# Side-chain changes in a minibinder against a CBS domain-containing protein

The starting design is an 83-residue minibinder that lays its fourth strand alongside a strand of its target, a CBS domain-containing protein from a Gammaproteobacteria bacterium. All structures and binding changes described here are computed predictions, not experimental observations.

Target sequence: MNAETTHTVSDIMQREVHSVDDDWTLDELARFLTDHQISGAPVTSVDGRLVGVVSLTDIVRHDSNTEGEAEQADTHEYYLHGLEMQMNPEDAETFHLDPGLSTRVRDVMTPMVFEVDENTSVEDAADTMVKGHIHRLLVTRNGRIAGIVTALDMVRALRDRLGNDTRAAASWR

Starting design: MSYRILFDREYEYDGEKFRGILYEDSKGYVHIRVQVGGHALSLFEPRPDLPDDELIEAMEKEAFEAFKIIERYFLEGKPPKLN

The two are predicted to dock like this:
């Protein structure tokens, strides 16, 4: 009981993370987003350290030369989507990037990242999602991406636990 | 390529303790990492054109602001005390 299976985010997280490099050109970013049919990604730098998040909204804002486009909450859209963040068909069909050969991902990204350590309990991570009204967390180990955990991962873990519920009838100690 | 640590300190704000770490990388960027328990917020920006001691002072202020952001996400319904 007390030395039973630990439930950390590393136990339920998705380990395959589609991340981009801060030194990529916008052309490389656009190709990556299009190839994976996603509308945003975490950004890494030296030694794989997590340095930001980037989205199609970030690119559009920069490409339009609009500063102070939005007075906005601190929460980047990357964290607000509990499901896979996919480029919708309309965006995919109209997404045309005029390649700025010198502009890099780090020039357009949001250089602020909220993280949870891979050893964080599932309960604490779920609490963070509830309190922060967010549905996705980046999971790290010493500032490097280890995975992502989503509200759906939490639901999936709950479903699996309930499927085994009768065997786990409480034995308290 | 390595990071140069400019500070790694424990702070206290509003009765809560947090760790603030400032790194400088070989590309001329600074990284501010604020840790509270299992949570962290990382900020990434070009190094300001300041000597180390002035840079450290400025970045400590940013570390406190980063802590306030973590507190918002971590402590529902308890926003940081504003000005």
């Amino acid at each position: 009981m007390n030395a039973e299976t630990t439930h950390t985010v590393s136990d339920i997280m998705q380990r395959e993370v589609h991340s981009v490099d801060d030194d990529w050109t916008l052309d490389e970013l656009a190709r990556f987003l299009t190839d994976h049919q996603i509308s945003g990604a975490p950004v890494t730098s030296v030694d794989g350290r997590l340095v930001g998040v980037v989205s199609l909204t970030d690119i559009v804002r920069h490409d339009s030369n609009t500063e102070g486009e939005a007075e906005q909450a601190d929460t980047h859209e990357y964290y607000l989507h509990g499901l896979e963040m996919q480029m919708n068909p309309e965006d995919a069909e109209t997404f045309h990037l005029d390649p700025g050969l010198s502009t890099r991902v780090r020039d357009v990204m949001t250089p602020m990242v909220f993280e949870v350590d891979e050893n964080t309990s599932v309960e604490d991570a779920a609490d963070t999602m509830v309190k922060g009204h967010i549905h996705r967390l980046l999971v790290t180990r010493n500032g490097r991406i280890a995975g992502i955990v989503t509200a759906l991962d939490m639901v999936r873990a709950l479903r699996d636990r309930l499927g085994n519920d009768t065997r786990a009838a409480a034995s308290w100690r | 390529m390595s990071y140069r640590i400019l500070f790694d300190r424990e702070y206290e704000y509003d009765g809560e303790k947090f760790r603030g770490i400032l790194y400088e990388d070989s590309k001329g960027y600074v990284h501010i990492r604020v840790q509270v328990g299992g949570h962290a917020l990382s900020l990434f920006e070009p190094r300001p054109d300041l000597p180390d001691d002035e840079l450290i002072e400025a970045m400590e202020k940013e570390a406190f602001e980063a802590f306030k952001i973590i507190e918002r996400y971590f402590l529902e319904g308890k926003p940081p005390k504003l000005n």

Binder residues Gly38, Ala40, Ser42 and Phe44 form backbone hydrogen bonds with target Asp117, Glu115, Val113 and Pro111, respectively. Along this seam, binder Leu41, Leu43 and Phe44 cover a nonpolar surface made of target Val51, Met109, Pro111, Met112 and Phe114, while binder His39 hydrogen-bonds to target Thr128. To one side, binder Tyr3, Asp25 and Lys27 gather around target Val46. Salt bridges join binder Lys27 to target Asp22 and binder Arg33 to target Glu115.

1. With Tyr3→His + Lys27→Met + Ala40→Leu, the predicted association with the target deteriorates sharply. His3 loses the tyrosine's hydrogen bond to the backbone of target Val46 and only grazes target Arg49, while Met27 cannot keep the salt bridge to target Asp22. Leu40 retains the alanine's contacts with target Glu115. The lost polar bonds are a plausible cause, but no single change can be blamed. The starting design remains the working design.

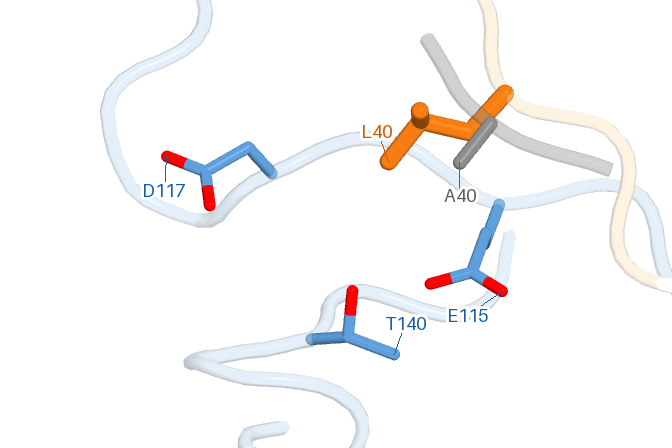
Ala40→Leu is shown with the old side chain in gray, the new one in orange, and target Glu115, Asp117 and Thr140 in blue. Each close-up shows one of several predicted models, with close polar atoms joined by dashes; the discussion ignores those that don't recur across predictions.

2. With Tyr3→Phe in place, the target is expected to be engaged about as well as by the working design. The ring still rests against target Arg49, although the hydrogen bond and packing with target Val46 are gone. The hydroxyl therefore appears dispensable, and losing its bond is unlikely to explain trial 1 alone. With nothing gained, Tyr3 stays.

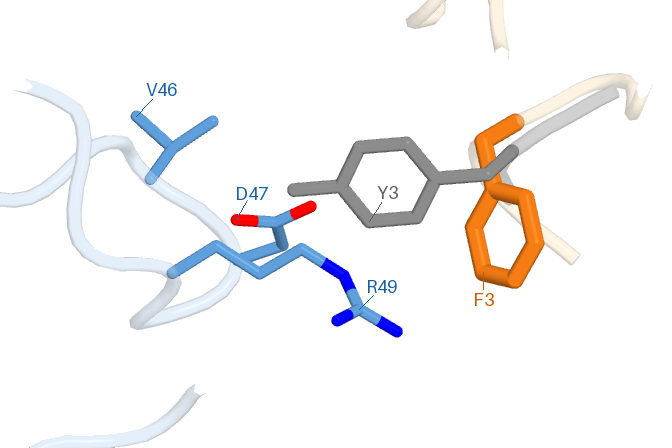
Tyr3→Phe is shown beside target Val46, Asp47 and Arg49.

3. The Arg72→Phe variant is predicted to bind about as well as the working design. Neither side chain makes a lasting contact with the target from this position in the binder's helix, so the new ring presumably has nothing to bury itself against. Arg72 stays.

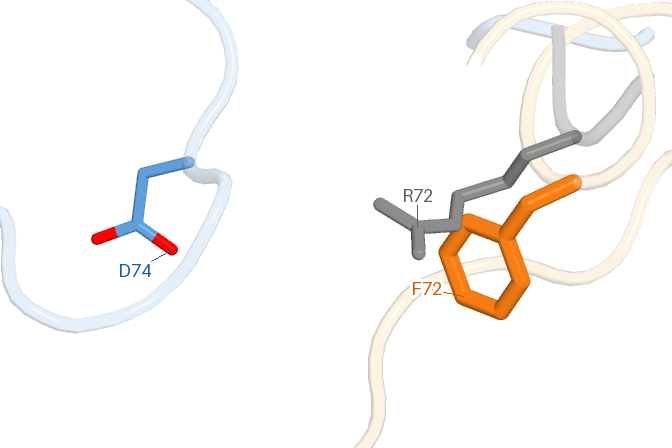
Arg72→Phe is shown with target Asp74.

4. For the Asp25→Leu + Lys27→Arg + Leu41→Gln variant, the modelled interface binds worse. Binder positions 25 and 27 both leave target Val46, and Arg27 pairs with target Asp23 instead of Asp22. Gln41 still lies against target Met112 and Phe114, but a polar amide probably suits that surface less well than leucine. Elsewhere, binder Tyr23 and His31 gain hydrogen bonds, while binder Ser42 loses its bond to target Glu115. These effects cannot be separated, and the set is dropped.

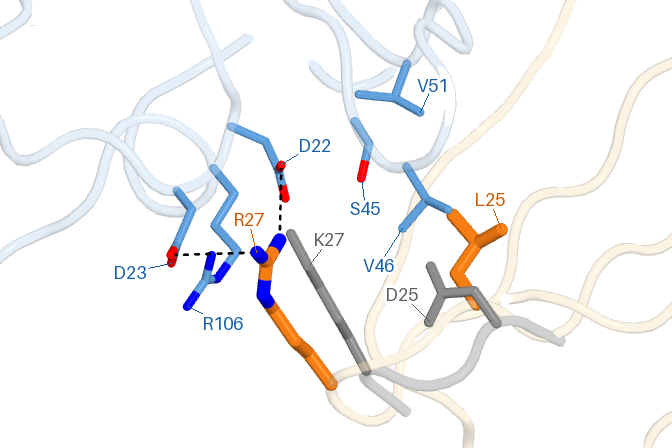
Lys27→Arg + Asp25→Leu is shown with target Asp22, Asp23, Ser45, Val46, Val51 and Arg106.

5. Where Arg33→Gln is made, the binder's computed affinity is preserved. The salt bridge to target Glu115 gives way to a glancing contact. Ion pairs often yield little net energy because both partners must shed water, which may be the case here. The working design keeps Arg33.

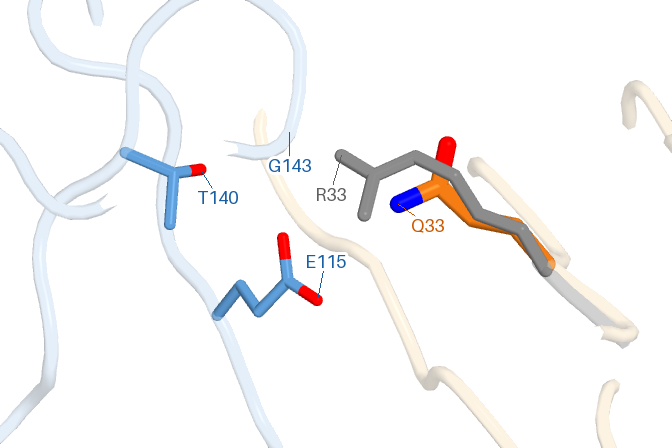
Arg33→Gln is shown near target Glu115, Thr140 and Gly143.

6. In terms of predicted binding, Arg33→Asn + Leu41→His + Glu76→Leu makes the binder far inferior to the working design. The variant cannot be placed reliably on the target, so there are no new contacts to explain the result. Since trial 5 tolerates losing the Arg33 salt bridge and binder Glu76 has no stable partner, one suspect is the polar histidine facing target Met112 and Phe114. None of the changes is kept.

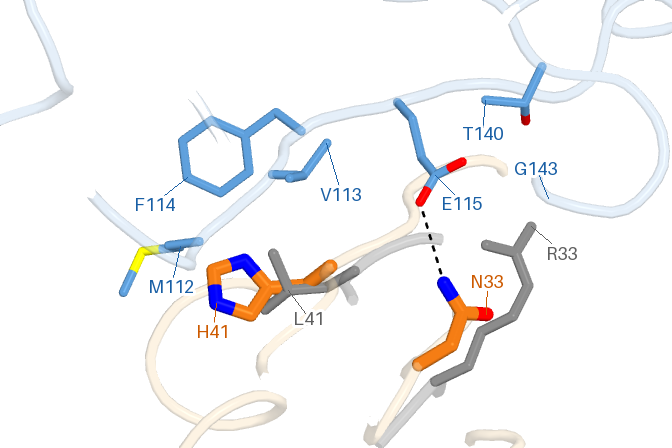
Leu41→His + Arg33→Asn is shown with target Met112, Val113, Phe114, Glu115, Thr140 and Gly143.

7. With Glu76→Pro, the modelled association deteriorates. Unlike the glutamate, the proline touches target Asp124 and Asp127, and the nearby binder backbone gains hydrogen bonds to target Asp127, Thr128 and Lys131. These added contacts do not explain a loss. Proline lacks an amide hydrogen and restricts the backbone, so it may strain the binder's helix. Glu76 stays.

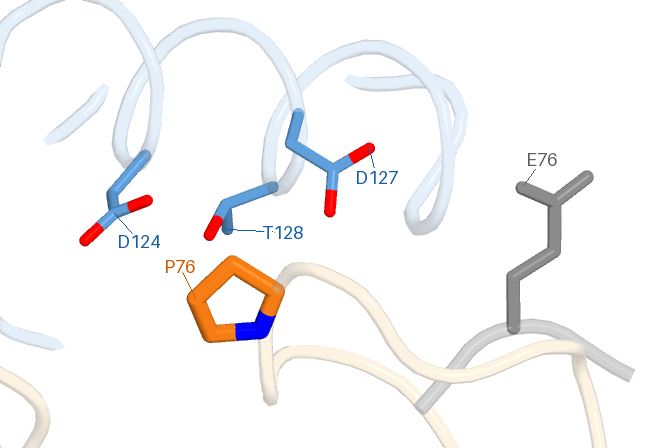
Glu76→Pro is shown with target Asp124, Asp127 and Thr128, the old binder overlaid on the new pose.

8. With Asp25→Ala in place, the target is predicted to be engaged as well as by the working design. Binder positions 25 and 27 lose contact with target Val46, and the salt bridge to target Asp22 breaks. Meanwhile, binder Tyr23 and His31 pick up contacts with target Arg49, which may compensate. The change is not carried forward.

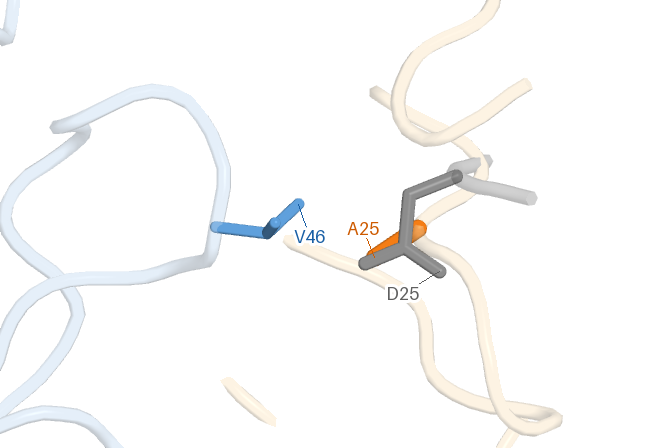
Asp25→Ala is shown beside target Val46.

9. The His39→Phe variant is expected to bind more avidly than the working design. Histidine offers a hydrogen bond to target Thr128, whereas phenylalanine nestles against target Phe114, Val116 and Thr128. Binder Pro80 also comes to rest on target His133. This largely nonpolar site apparently rewards a hydrophobic ring more than a polar bond. The variant becomes the working design.

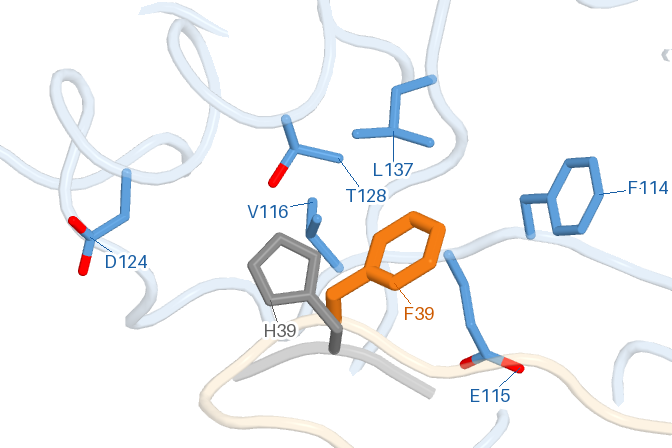
His39→Phe is shown among target Phe114, Glu115, Val116, Asp124, Thr128 and Leu137.

10. For the Lys78→Gln variant, the computed interface binds essentially no differently. Both side chains merely brush target Lys131 and His133 from a binder loop, so the charge seems to matter little. Binder Phe39 loses its contact with target Val116 without evident cost. Lys78 stays.

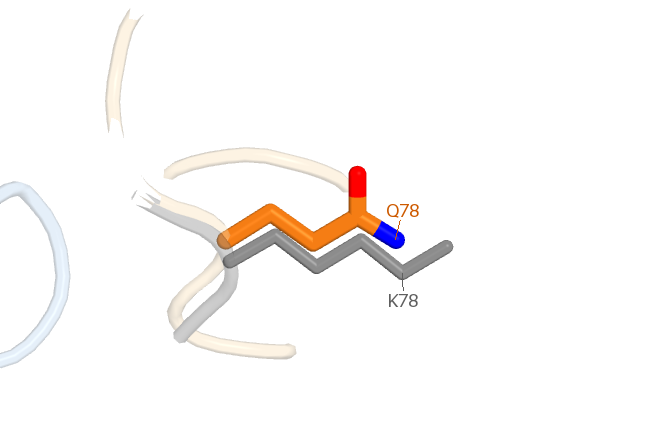
Lys78→Gln is shown with no target residue close enough to draw.

11. Where Tyr29→Glu + Leu41→Tyr + Phe74→Val is made, predicted affinity falls steeply. Glu29 replaces a hydrogen bond to target Arg106 with a salt bridge, and Tyr41 keeps target Met112 but loses Phe114. From the binder's helix, Phe74 spans target Phe114, Thr128, Gly132 and Ile134, of which the smaller valine reaches only Phe114. Lost nonpolar packing plausibly outweighs the new charge pair, although no change is isolated. The set is dropped.

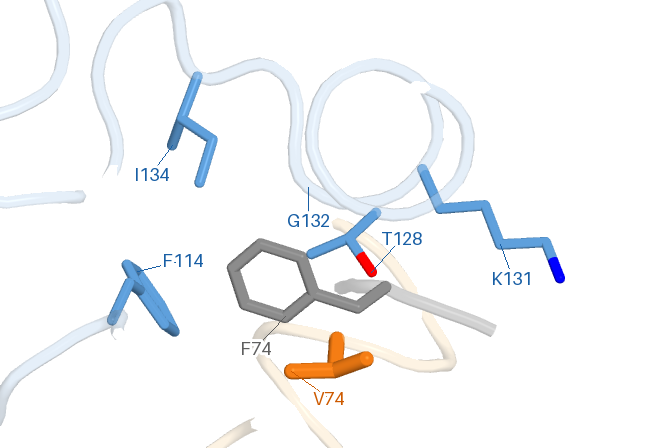
Phe74→Val is shown with target Phe114, Thr128, Lys131, Gly132 and Ile134.

12. In terms of computed binding, Tyr3→Asn + Arg33→Ile + Phe39→Gly leaves the binder far inferior to the working design. No dependable bound arrangement emerges, so only the old contacts offer clues. Glycine removes the ring that covers target Phe114, Val116 and Thr128, and may also loosen the pairing strand. The other changes remove the charge facing target Glu115 and the ring near target Arg49. All are discarded.

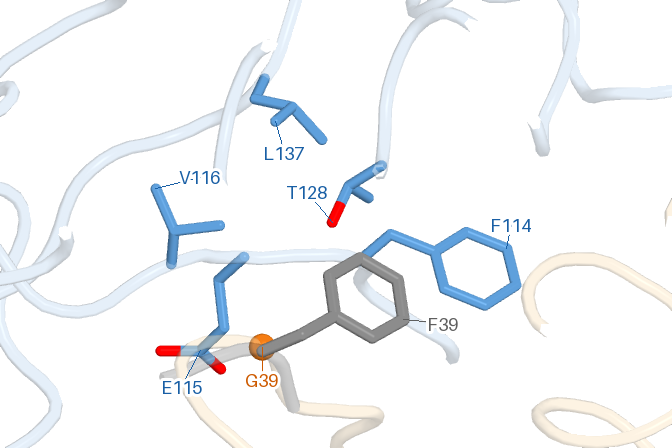
Phe39→Gly is shown with target Phe114, Glu115, Val116, Thr128 and Leu137.

13. With Lys81→Arg, the predicted association seems to hold. The lysine leans on target Asp74, whereas the arginine finds no consistent partner, suggesting that this contact between loops contributes little. Lys81 stays.

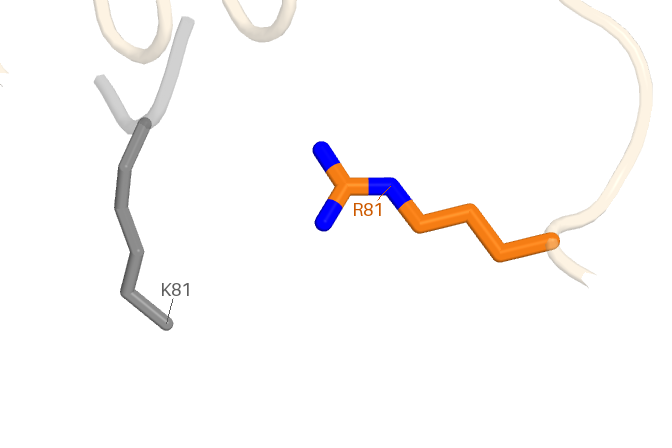
Lys81→Arg is shown with the old binder overlaid on the new pose and no target residue near enough to draw.

14. With Lys27→Arg + Leu41→Met + Ser42→Met in place, the target is predicted to be engaged better than by the working design. Arg27 keeps the salt bridge to target Asp22 but leaves Val46, and Met41 covers target Met112 and Phe114 as leucine does. Met42 preserves the backbone bond to target Val113 while trading serine's hydrogen bond to target Glu115 for contact with target Val51. Binder Tyr3 also gains a hydrogen bond to target Asp47. Wider nonpolar coverage may explain the gain, but the credit belongs to the whole set, which enters the working design.

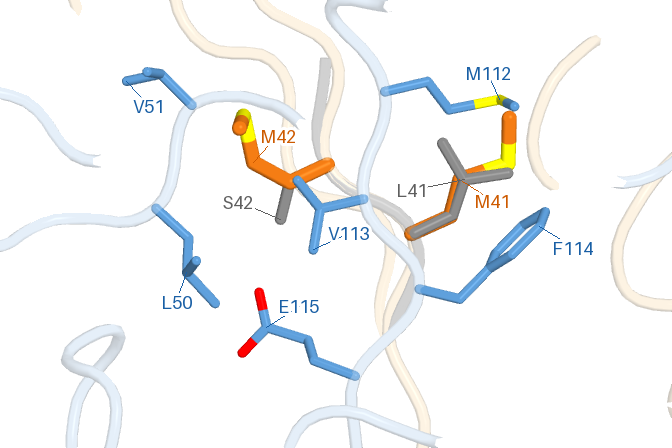
Ser42→Met + Leu41→Met is shown with target Leu50, Val51, Met112, Val113, Phe114 and Glu115.

15. The His31→Gln + Phe44→Tyr + Glu76→Pro variant is expected to bind far less avidly than the working design. Gln31 exchanges a faint contact with target Val51 for hydrogen bonds to target Arg49 and Leu50. Tyr44 keeps its backbone bond to target Pro111 but no longer packs against it, and binder Tyr3 loses target Asp47. Pro76 touches target Asp127, as in trial 7, where it is unfavorable alone. The proline probably contributes again, perhaps with the new hydroxyl at a nonpolar site. The set is dropped.

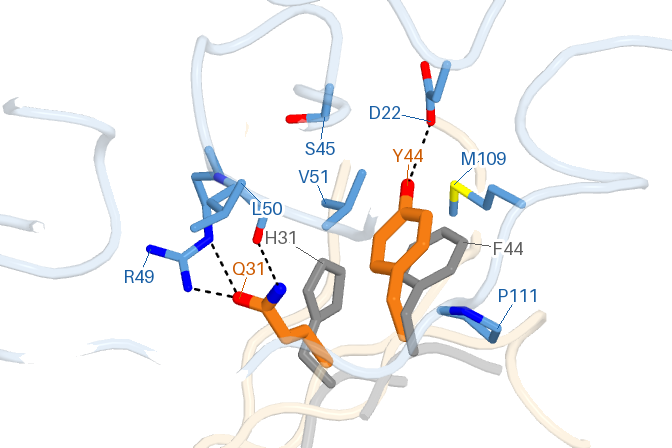
Phe44→Tyr + His31→Gln is shown with target Asp22, Ser45, Arg49, Leu50, Val51, Met109 and Pro111.

16. For the Lys81→Arg variant of the current working design, the modelled interface binds much the same. Here the lysine has no persistent contact, and the arginine only skims target Ala73 and Asp74. As in trial 13, the position appears peripheral, and Lys81 stays.

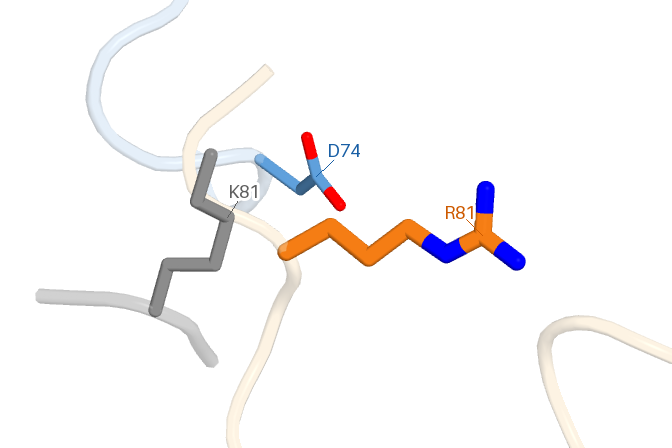
Lys81→Arg is shown with target Asp74, the old binder overlaid on the new pose.

17. Where Leu75→Asp is made, computed affinity drops sharply. The leucine scarcely reaches target Lys131 and the aspartate has no stable partner, so direct contacts explain little. However, binder Phe74 leaves target Phe114 and meets Lys131, and binder Tyr3 loses target Asp47. A charge in place of leucine may disturb the helix that positions Phe74. Leu75 stays.

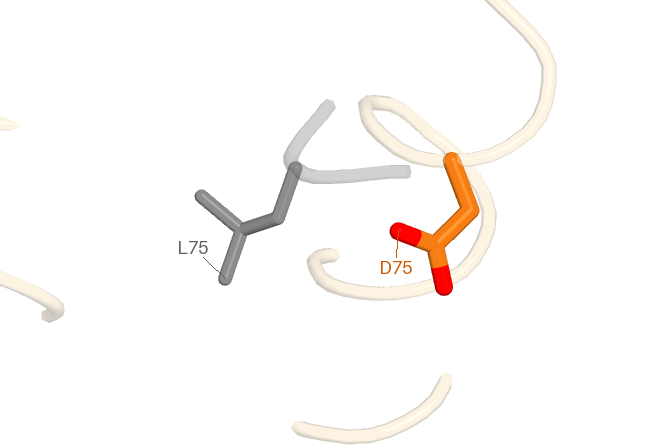
Leu75→Asp is shown with the old binder overlaid on the new pose and no target residue within drawing range.

The best design overall comes from trial 14. It carries Lys27→Arg + His39→Phe + Leu41→Met + Ser42→Met and is predicted to bind far better than the starting design, with a confidently modelled interface.

Final design: MSYRILFDREYEYDGEKFRGILYEDSRGYVHIRVQVGGFAMMLFEPRPDLPDDELIEAMEKEAFEAFKIIERYFLEGKPPKLN

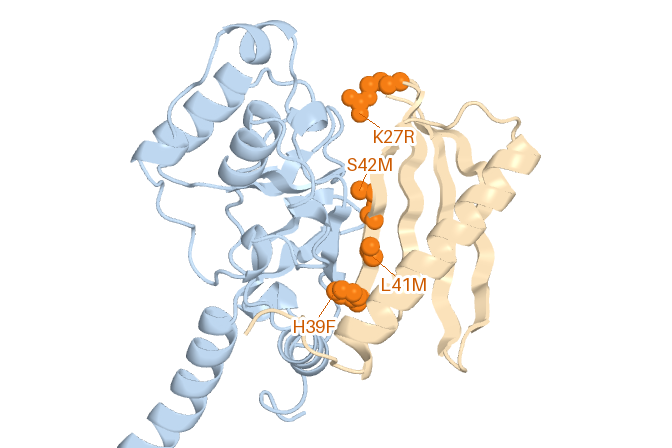
The final complex is shown with the target in pale blue, the binder in pale orange, and the side chains that differ from the start as orange spheres.

The predictions favor a binder that pairs its backbone with the target between Pro111 and Asp117 and lines that seam with nonpolar side chains. The clearest preference is for phenylalanine at binder position 39, against target Phe114, Val116 and Thr128. Evidence from combined changes supports leucine or methionine at 41 over target Met112 and Phe114, methionine at 42 and phenylalanine at 44 by target Val51, and phenylalanine at 74 reaching target Phe114 and Ile134.

Around this core, binder Tyr3, Arg27, Tyr29 and Arg33 meet target Asp47, Asp22, Arg106 and Glu115, respectively. In the starting design, the hydroxyl at position 3 and either salt bridge can each be lost at little predicted cost, and the substitutions tried at binder positions 72, 78 and 81 are also neutral. The predictions disfavor proline at 76 and aspartate at 75 in the binder's helix, along with combinations that put a polar group at 41 or 44 or remove the ring at 39 or 74.